# Nanobody design against a bacterial ABM domain-containing protein

The target is an ABM domain-containing protein from bacteria. Its site combines a helical surface with a neighboring strand and the loop leading into it.

Target sequence: MILIITRMKVVSEKRRELSQAIASLSSSIKTEKGCRRCDFCQSIDDENRLFLLEEWDTQENLMAHMKSEHFRVIRGAMNLLTEPYERVFHTVFHPKGMEGI

Starting nanobody (VHH) sequence: EVQLVESGGGVVQPGGSLRLSCAASGFTFFLSQLYWYRQAAGIERELIASIQFDGFGNYVKSVKGRFTISRDNSENTMYLQMNSLRAEDTGLYYCAKDKENRNYGGLRAVEDIDYWGQGTLVTVSS

Computed backbone of the complex, before any changes:
Amino acid sequence: MILIITRMKVVSEKRRELSQAIASLSSSIKTEKGCRRCDFCQSIDDENRLFLLEEWDTQENLMAHMKSEHFRVIRGAMNLLTEPYERVFHTVFHPKGMEGI
Amino acid sequence: EVQLVESGGGVVQPGGSLRLSCAASGFTFFLSQLYWYRQAAGIERELIASIQFDGFGNYVKSVKGRFTISRDNSENTMYLQMNSLRAEDTGLYYCAKDKENRNYGGLRAVEDIDYWGQGTLVTVSS
């Protein structure tokens, strides 16, 4: 399983526009094959700090998502950010055989 | 263990082209942001380009429009196509990776690069 945490910082003036775009896209992304979770979140102590939390079941399904129009549109929406977004990937290794992907 | 092996360096005339390769192993390549750095004699290594997991590249001003970073996830290889080479491009070119599978949406100085290749030498001379 692949876990993805995307951290974003937006100016107040663009927060609504960015949030509406991502919320709409996250709803569509949730229906994609292999998407186990796609949650769009806002920090309680900083309304301009936003997060996208994703869970993908396999590498193949994540790679298919990365070629999708949903992915392209969400990357375009990131142009509203005040600083570069950060995206961190975590892979879960199965205990049996300790095999990598 | 993480391994990064550069190749493709050489001697070329000003205005010429070279293509560098970075063969990678020991980590999940398709999730990783990768970097090209270069080092001229007597100078600290400088970041010149980065490529996100999805193939989006970022460049410093001095190379933008002349250099193209790319990746082939099926071959676990990153490339740097260098066109319109200048004398100031002479140096040792390194591929690099930080410790984490972290990707930034733009060019960002990374103080904690953890893995370096051995470097490949590029010489631009008449």
């Amino acid at each position: 399983m692949i876990l993805i945490i995307t951290r974003m910082k937006v100016v107040s003036e663009k927060r609504r526009e960015l949030s509406q775009a991502i919320a709409s896209l996250s709803s569509s992304i949730k229906t994609e094959k292999g998407c186990r979770r796609c949650d769009f979140c806002q920090s309680i102590d900083d309304e301009n700090r936003l997060f996208l939390l994703e869970e993908w079941d396999t590498q193949e399904n994540l790679m298919a998502h990365m070629k999708s129009e949903h992915f392209r549109v969400i990357r375009g929406a990131m142009n509203l950010l005040t600083e570069p977004y950060e995206r961190v990937f975590h892979t879960v290794f199965h205990p049996k055989g300790m095999e990598g992907i | 263990e993480v391994q990064l092996v550069e190749s493709g360096g050489g001697v070329v005339q000003p205005g010429g082209s070279l293509r560098l390769s970075c063969a990678a192993s020991g980590f999940t390549f398709f999730l990783s942001q990768l970097y090209w750095y270069r080092q001229a004699a007597g100078i600290e290594r400088e970041l010149i380009a980065s490529i996100q997991f999805d193939g989006f590249g970022n460049y410093v001003k001095s190379v933008k429009g002349r250099f193209t970073i790319s990746r082939d996830n099926s071959e676990n290889t990153m490339y740097l196509q260098m066109n319109s080479l200048r004398a100031e491009d002479t140096g040792l070119y390194y591929c690099a990776k930080d410790k984490e599978n972290r990707n930034y949406g733009g060019l960002r100085a990374v103080e904690d690069i953890d893995y370096w290749g051995q470097g490949t030498l590029v010489t631009v001379s008449s």

All structures and outcomes here are computed predictions, untested by experiment. Numbering runs sequentially along each chain, without an antibody scheme.

At the start, the binder's CDR1 and CDR2 loops cover the helical surface and reach across to target Y85, R87 and F89. CDR3 runs alongside those three residues and hydrogen-bonds to their backbone. Each step modifies the working design, meaning the best design so far.

## 1. L31H and N103W

With L31H and N103W, binding is expected to decrease relative to the starting design. Binder L31 rests against target F89, while binder N103 pairs its backbone with target R87. A more polar residue at 31 or a bulky ring at 103 may fit poorly, but the variant cannot be placed reliably on the target. Neither substitution is kept.

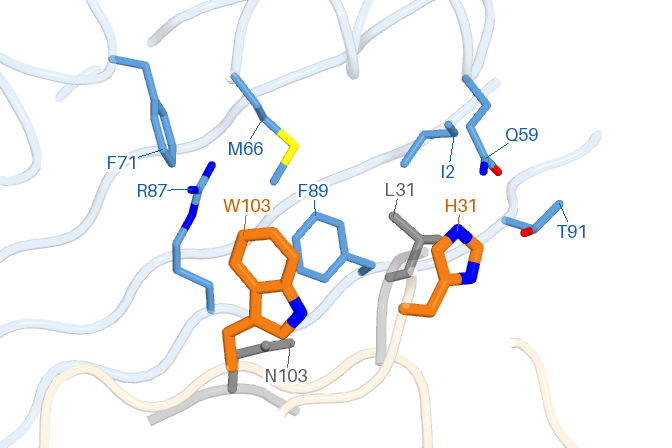
N103W and L31H near target M66, F71, R87 and F89, with old side chains in gray, new ones in orange and target residues in blue. These views use one predicted model apiece and draw its polar contacts as dashes; the discussion ignores those that don't recur across predictions.

## 2. D54Q and G105K

The prediction for D54Q with G105K is much poorer binding. Binder D54 touches target F71 and forms a salt bridge with target R75, and binder G105 bonds to the backbone of target Y85. The pair removes a negative charge and adds a long, positive side chain, either of which could be costly. No dependable bound structure emerges, and both are dropped.

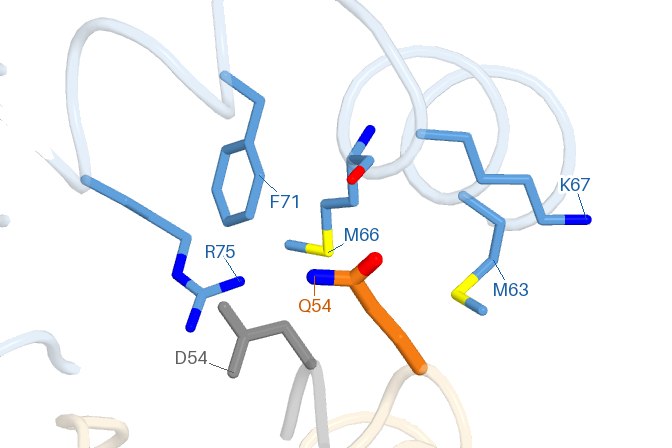
D54Q beside target M66, F71 and R75.

## 3. R102G and Y104R

R102G with Y104R, compared with the working design, is predicted to reduce affinity. Binder R102 lies against target V88 and forms a salt bridge with target E86, which binder Y104 also touches. Glycine gives up that side chain and may loosen CDR3, and arginine at 104 apparently does not compensate. The variant's placement is uncertain, and it is set aside.

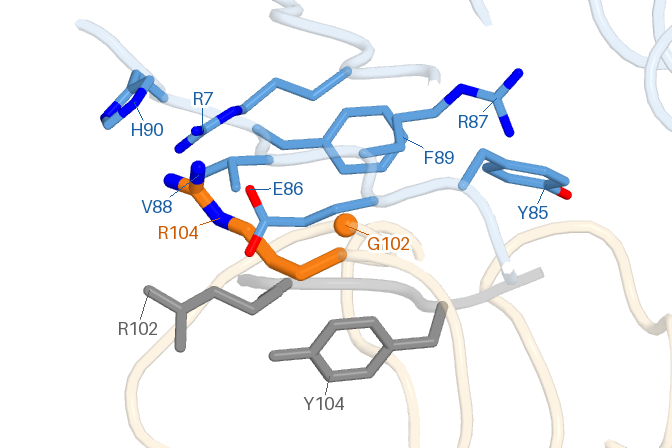
Y104R and R102G, overlaid on the earlier design's pose, near target E86, R87 and V88.

## 4. D54V and F56Q

Carrying D54V and F56Q, the binder is expected to bind less readily. Both original residues engage target R75, D54 through charge and F56 through its ring. Valine is uncharged and glutamine is not aromatic, so weaker engagement of that arginine is plausible, though the new contacts cannot be established. The starting design stays.

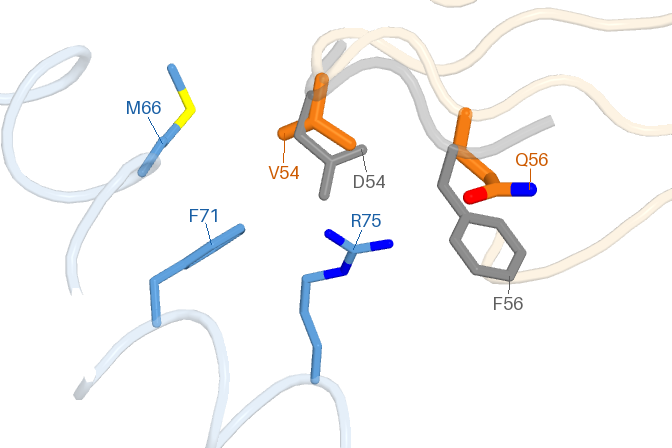
D54V and F56Q with target M66, F71 and R75.

## 5. E100Q and G105I

Once E100Q and G105I are made, predicted binding falls below that of the working design. Binder E100 has no persistent target contact, whereas G105 pairs with the backbone of target Y85. Branched isoleucine might crowd that pairing, but without a reliable structure an indirect effect of E100Q remains possible. Both are discarded.

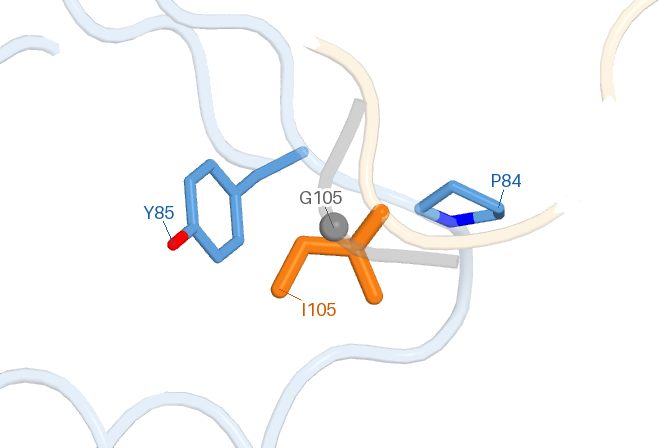
G105I next to target P84 and Y85.

## 6. F30Y and Q52E

The bottom line on F30Y with Q52E is improved predicted binding. Binder F30 touches target I2 and Q59, while tyrosine keeps Q59 and trades I2 for M63. Binder E52 retains the hydrogen bond that glutamine makes to target Y85 and adds a salt bridge with target R75.

Glutamate resembles glutamine in shape, so it plausibly adds a complementary charge with little disturbance. The two contributions cannot be separated, and both substitutions enter the working design.

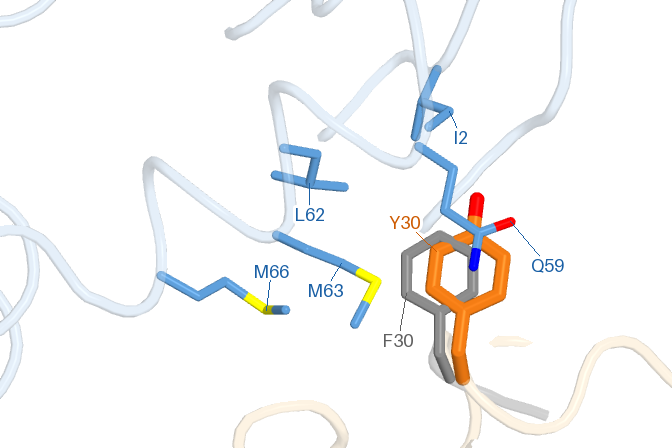
F30Y among target I2, Q59, L62, M63 and M66.

## 7. Y30H and R102K

Y30H with R102K is predicted to lower affinity relative to the new working design. Binder H30 touches and hydrogen-bonds to target Q59 but no longer reaches M63, and binder D54 loses a contact with target M66. Like arginine, binder K102 forms a salt bridge with target E86 and touches V88. Reduced packing against the methionines may explain the decline, although lysine could contribute. Neither is retained.

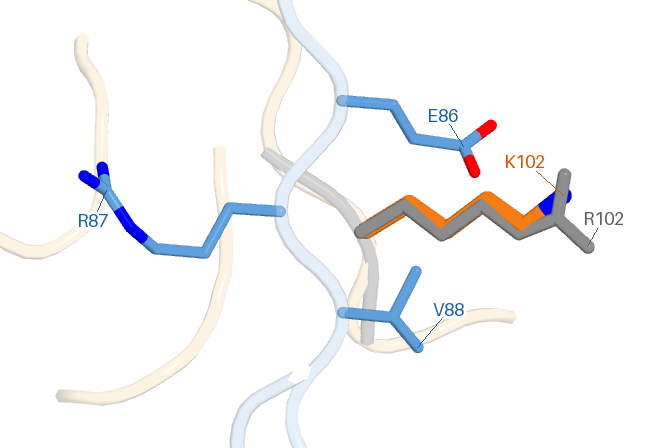
R102K alongside target E86, R87 and V88.

## 8. E52W and R102E

Given E52W and R102E, the binder is modelled as binding far less readily. Tryptophan replaces the carboxylate that engages target R75 and Y85 with a bulky ring. Glutamate at 102 puts a negative charge where the binder meets target E86, probably turning attraction into repulsion. No trustworthy pose is available to check either idea, and the pair is rejected.

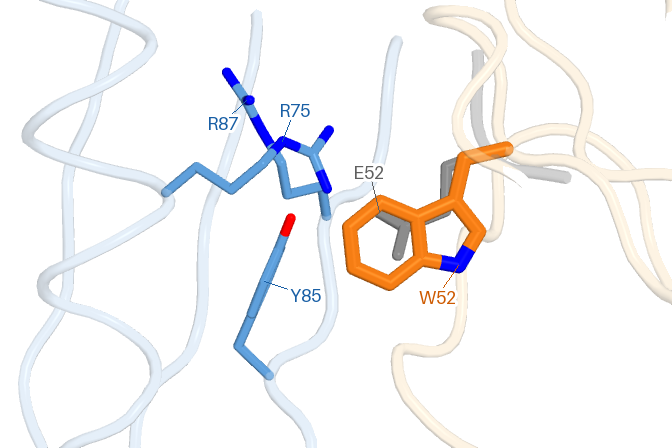
E52W near target R75, Y85 and R87.

## 9. Y30W and G105N

With Y30W and G105N in place, binding is expected to increase. Binder W30 keeps tyrosine's contacts with target Q59 and M63 and extends to I2, L62 and M66, a nonpolar patch that seems to suit the larger ring. Binder N105 preserves the backbone pairing with target Y85, while its side chain adds packing and another hydrogen bond to that residue's backbone.

Elsewhere, binder Y104 gains contact with target P84, and binder D54 loses target M66. Either substitution could supply the gain, and both carry forward.

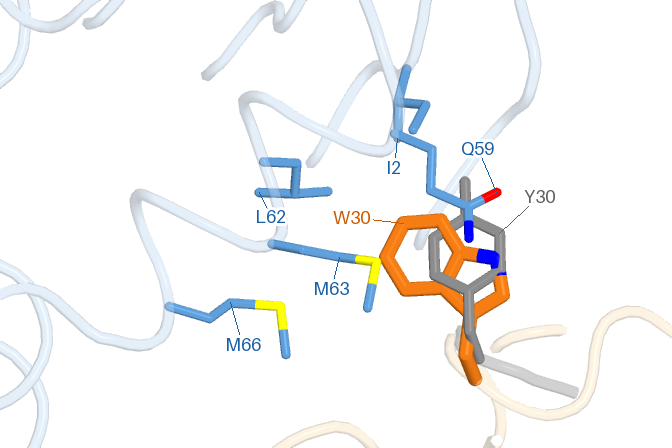
Y30W with target I2, Q59, L62, M63 and M66.

## 10. F53E and F56E

For F53E with F56E, the computed result is poorer binding. Binder F53 nestles among target M66, F71, R87 and F89. Glutamate keeps M66 and forms a salt bridge with R87 but loses both aromatic partners. Binder E56 gives up the ring's contact with target R75, and binder E52 loses its hold on target Y85.

CDR3 gains hydrogen bonds to target E86 and F89, yet the new polar contacts apparently cannot replace aromatic packing. The working design is unchanged.

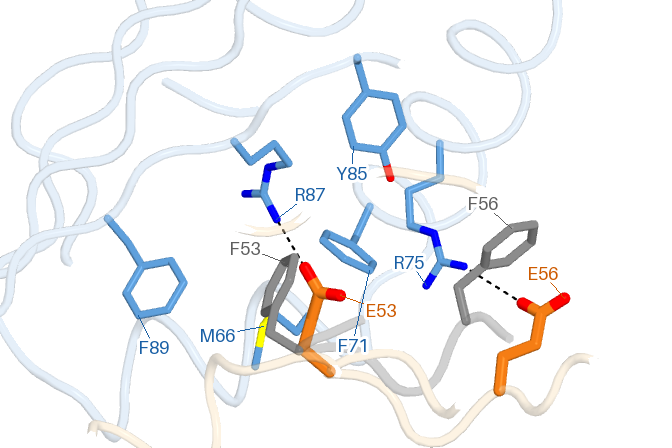
F53E and F56E near target M66, F71, R75, R87 and F89.

## 11. F56Y

F56Y, compared with the working design, is predicted to enhance affinity. The binder's ring still lies against target R75 and now also reaches target N79. Tyrosine preserves the flat face that suits an arginine while extending a polar tip toward a polar neighbor, which may account for the gain. Here the improvement belongs to a single substitution, and it is kept.

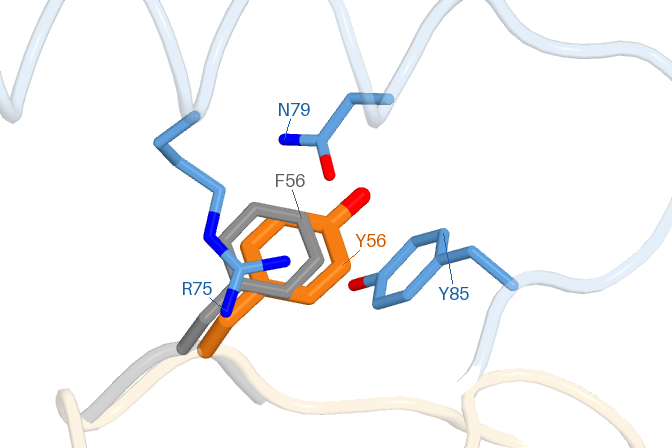
F56Y beside target R75, N79 and Y85.

## 12. N105S and I113L

With N105S and I113L, the binder is expected to bind more readily. Binder S105 makes the same kinds of contact with target Y85 as asparagine does: backbone pairing, a side-chain hydrogen bond to the backbone, and packing. Neither isoleucine nor leucine at binder position 113 consistently touches the target. The contacts do not explain the improvement, but both substitutions join the working design.

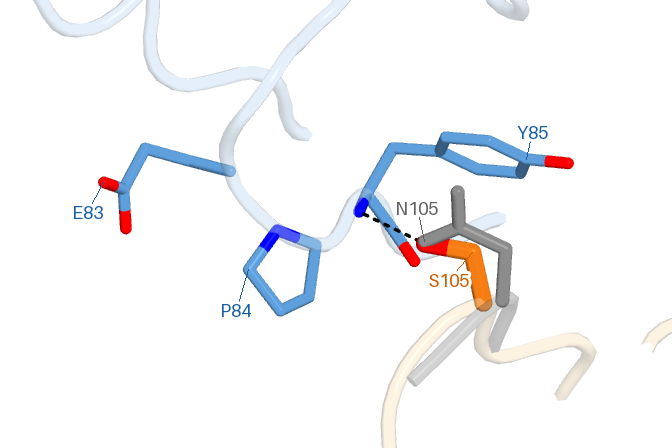
N105S next to target E83, P84 and Y85.

## 13. N103F and S105N

Once N103F and S105N are introduced, binding is expected to decrease sharply. Binder F103 keeps the backbone bond to target R87 but shifts its packing from R87 to Y85. Binder N105 holds target Y85 as serine does and also touches P84. Meanwhile, binder E52 loses target Y85, and binder W30 loses target M66.

Since asparagine at 105 is tolerated earlier, the new ring may be the larger disturbance, though this is not isolated. Both are dropped.

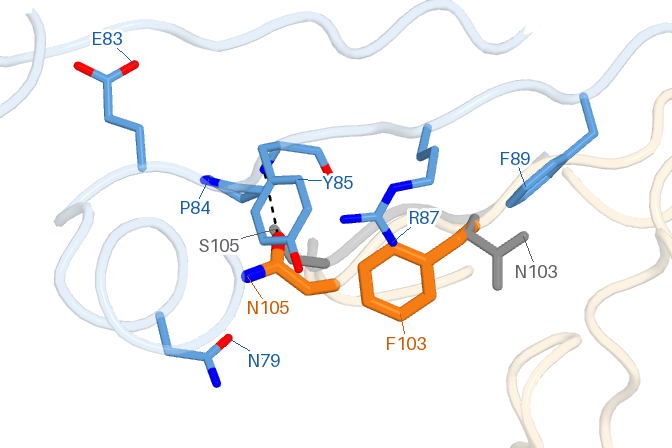
S105N and N103F near target P84, Y85, R87 and F89.

## 14. W30M and F53I

The prediction for W30M with F53I is much weaker binding. Binder M30 retains target Q59 and M63 but loses I2, L62 and M66. Binder I53 retains target M66 and F89 but loses F71 and R87. Packing also thins at binder E52, Y56 and N103. Hydrophobicity alone seems insufficient where broad rings can span the surface, and W30 and F53 stay.

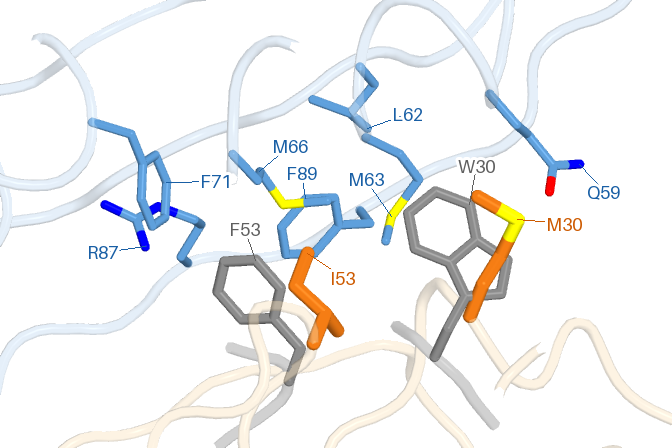
W30M and F53I among target Q59, M63, M66, F71 and F89.

## 15. D54N and Y104R

D54N with Y104R is predicted to reduce affinity greatly. Binder N54 still touches target F71 but lacks the salt bridge to R75. Binder R104 exchanges tyrosine's packing against target P84 and E86 for a salt bridge with E86, and binder E52, Y56 and N103 again lose packing. The new charge pair apparently fails to offset these losses, so neither substitution is adopted.

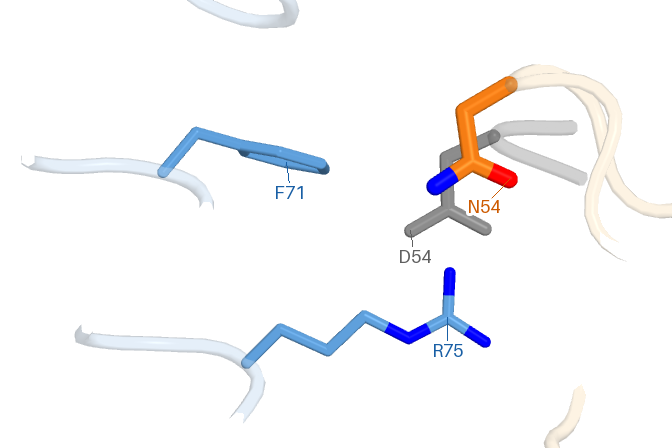
D54N beside target F71 and R75.

## 16. Y56F and S105F

Bearing Y56F and S105F, the binder is predicted to bind far less readily. Binder F56 loses target N79, undoing step 11. Binder F105 keeps backbone pairing and packing with target Y85 and reaches R75, but it lacks serine's side-chain hydrogen bond. Binder E52, N103 and Y104 also lose packing, which suggests that the bulky ring unsettles its neighbors. The pair is discarded.

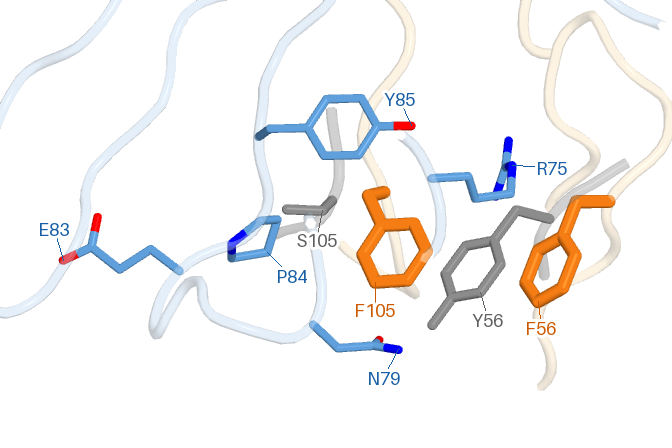
S105F and Y56F with target R75, N79, P84 and Y85.

## 17. N58R

With N58R, binding is expected to stay about level with the working design. Binder N58 has no lasting target contact. Arginine reaches far enough to hydrogen-bond to target Y85 but brings its positive charge close to target R75, and binder N103 loses packing against target R87. Gain and cost may roughly cancel, and N58 remains.

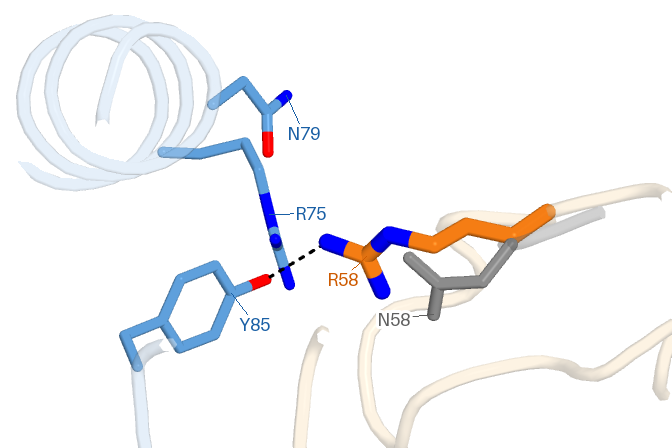
N58R near target R75, N79 and Y85.

## 18. N103D and Y104F

The bottom line on N103D with Y104F is much poorer predicted binding. Binder D103 keeps the backbone bond to target R87 and replaces packing against it with a salt bridge. Binder F104 touches target P84 and E86 just as tyrosine does. These contacts do not account for so large a decline. The cost of stripping water from aspartate or the missing hydroxyl might matter, and neither substitution is kept.

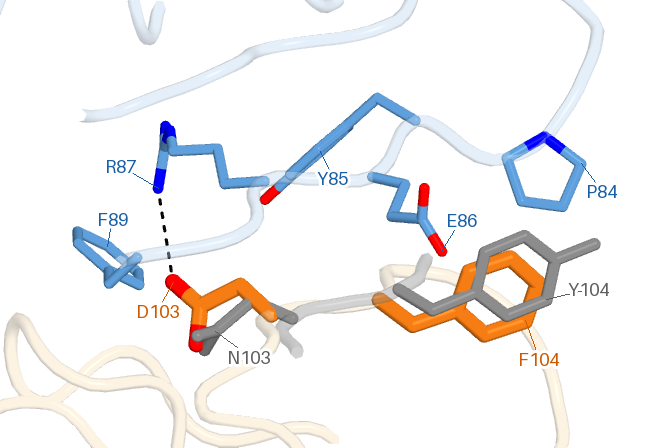
N103D and Y104F alongside target P84, E86 and R87.

## 19. Y104F and S105F

Y104F with S105F, compared with the working design, is predicted to weaken affinity greatly. Binder F104 keeps target E86 but loses P84, and binder F105 again gains target R75 while giving up the side-chain hydrogen bond to Y85. Binder W30, E52 and Y56 lose packing against target M66, Y85 and N79, respectively. As in step 16, bulk at 105 may shift the interface, though it is never tested alone. Both are rejected.

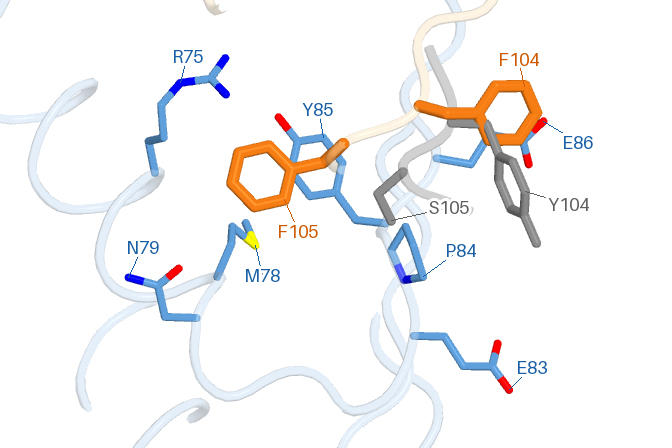
S105F and Y104F near target R75, P84, Y85 and E86.

## The final design

The best design comes from step 12 and is predicted to bind far better than the start. It carries F30W, Q52E, F56Y, G105S and I113L.

Final sequence: EVQLVESGGGVVQPGGSLRLSCAASGFTFWLSQLYWYRQAAGIERELIASIEFDGYGNYVKSVKGRFTISRDNSENTMYLQMNSLRAEDTGLYYCAKDKENRNYSGLRAVEDLDYWGQGTLVTVSS

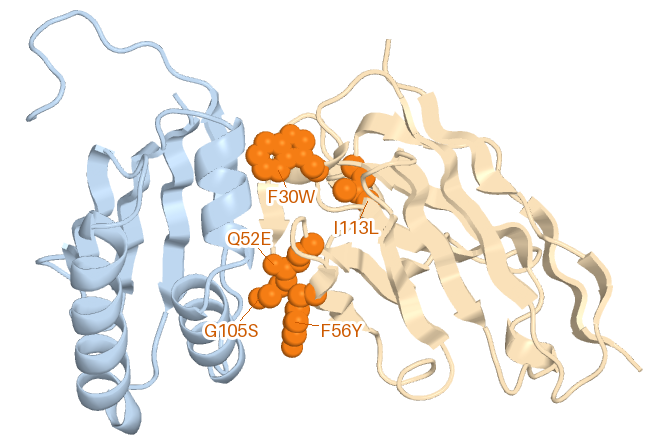
The whole final complex, with the target in pale blue, the binder in pale orange and side chains that differ from the start as orange spheres.

## What this target wants from a binder

The predictions favor broad aromatic side chains over the helical surface. Binder W30 spans target I2, Q59, L62, M63 and M66, while binder F53 sits among target M66, F71, R87 and F89, with binder L31 also touching F89. Around target R75, they favor acidic binder residues at 52 and 54 and a tyrosine at 56 that also reaches target N79.

Along the strand and loop, the favored CDR3 pairs the backbones of binder N101, N103 and S105 with target F89, R87 and Y85. Binder R102 supplies a positive charge for target E86, and binder Y104 covers target P84 and E86. Position 105 appears to suit a small, polar side chain able to bond to the target's backbone.

The predictions disfavor replacing the rings at binder 30, 53 and 56 with smaller or charged residues, removing the charges facing target R75 and E86, placing bulk at binder 103 or 105, and counting on a new salt bridge to make up for lost packing. Most of these preferences are inferred from paired substitutions, and only the gain from Y56 is isolated.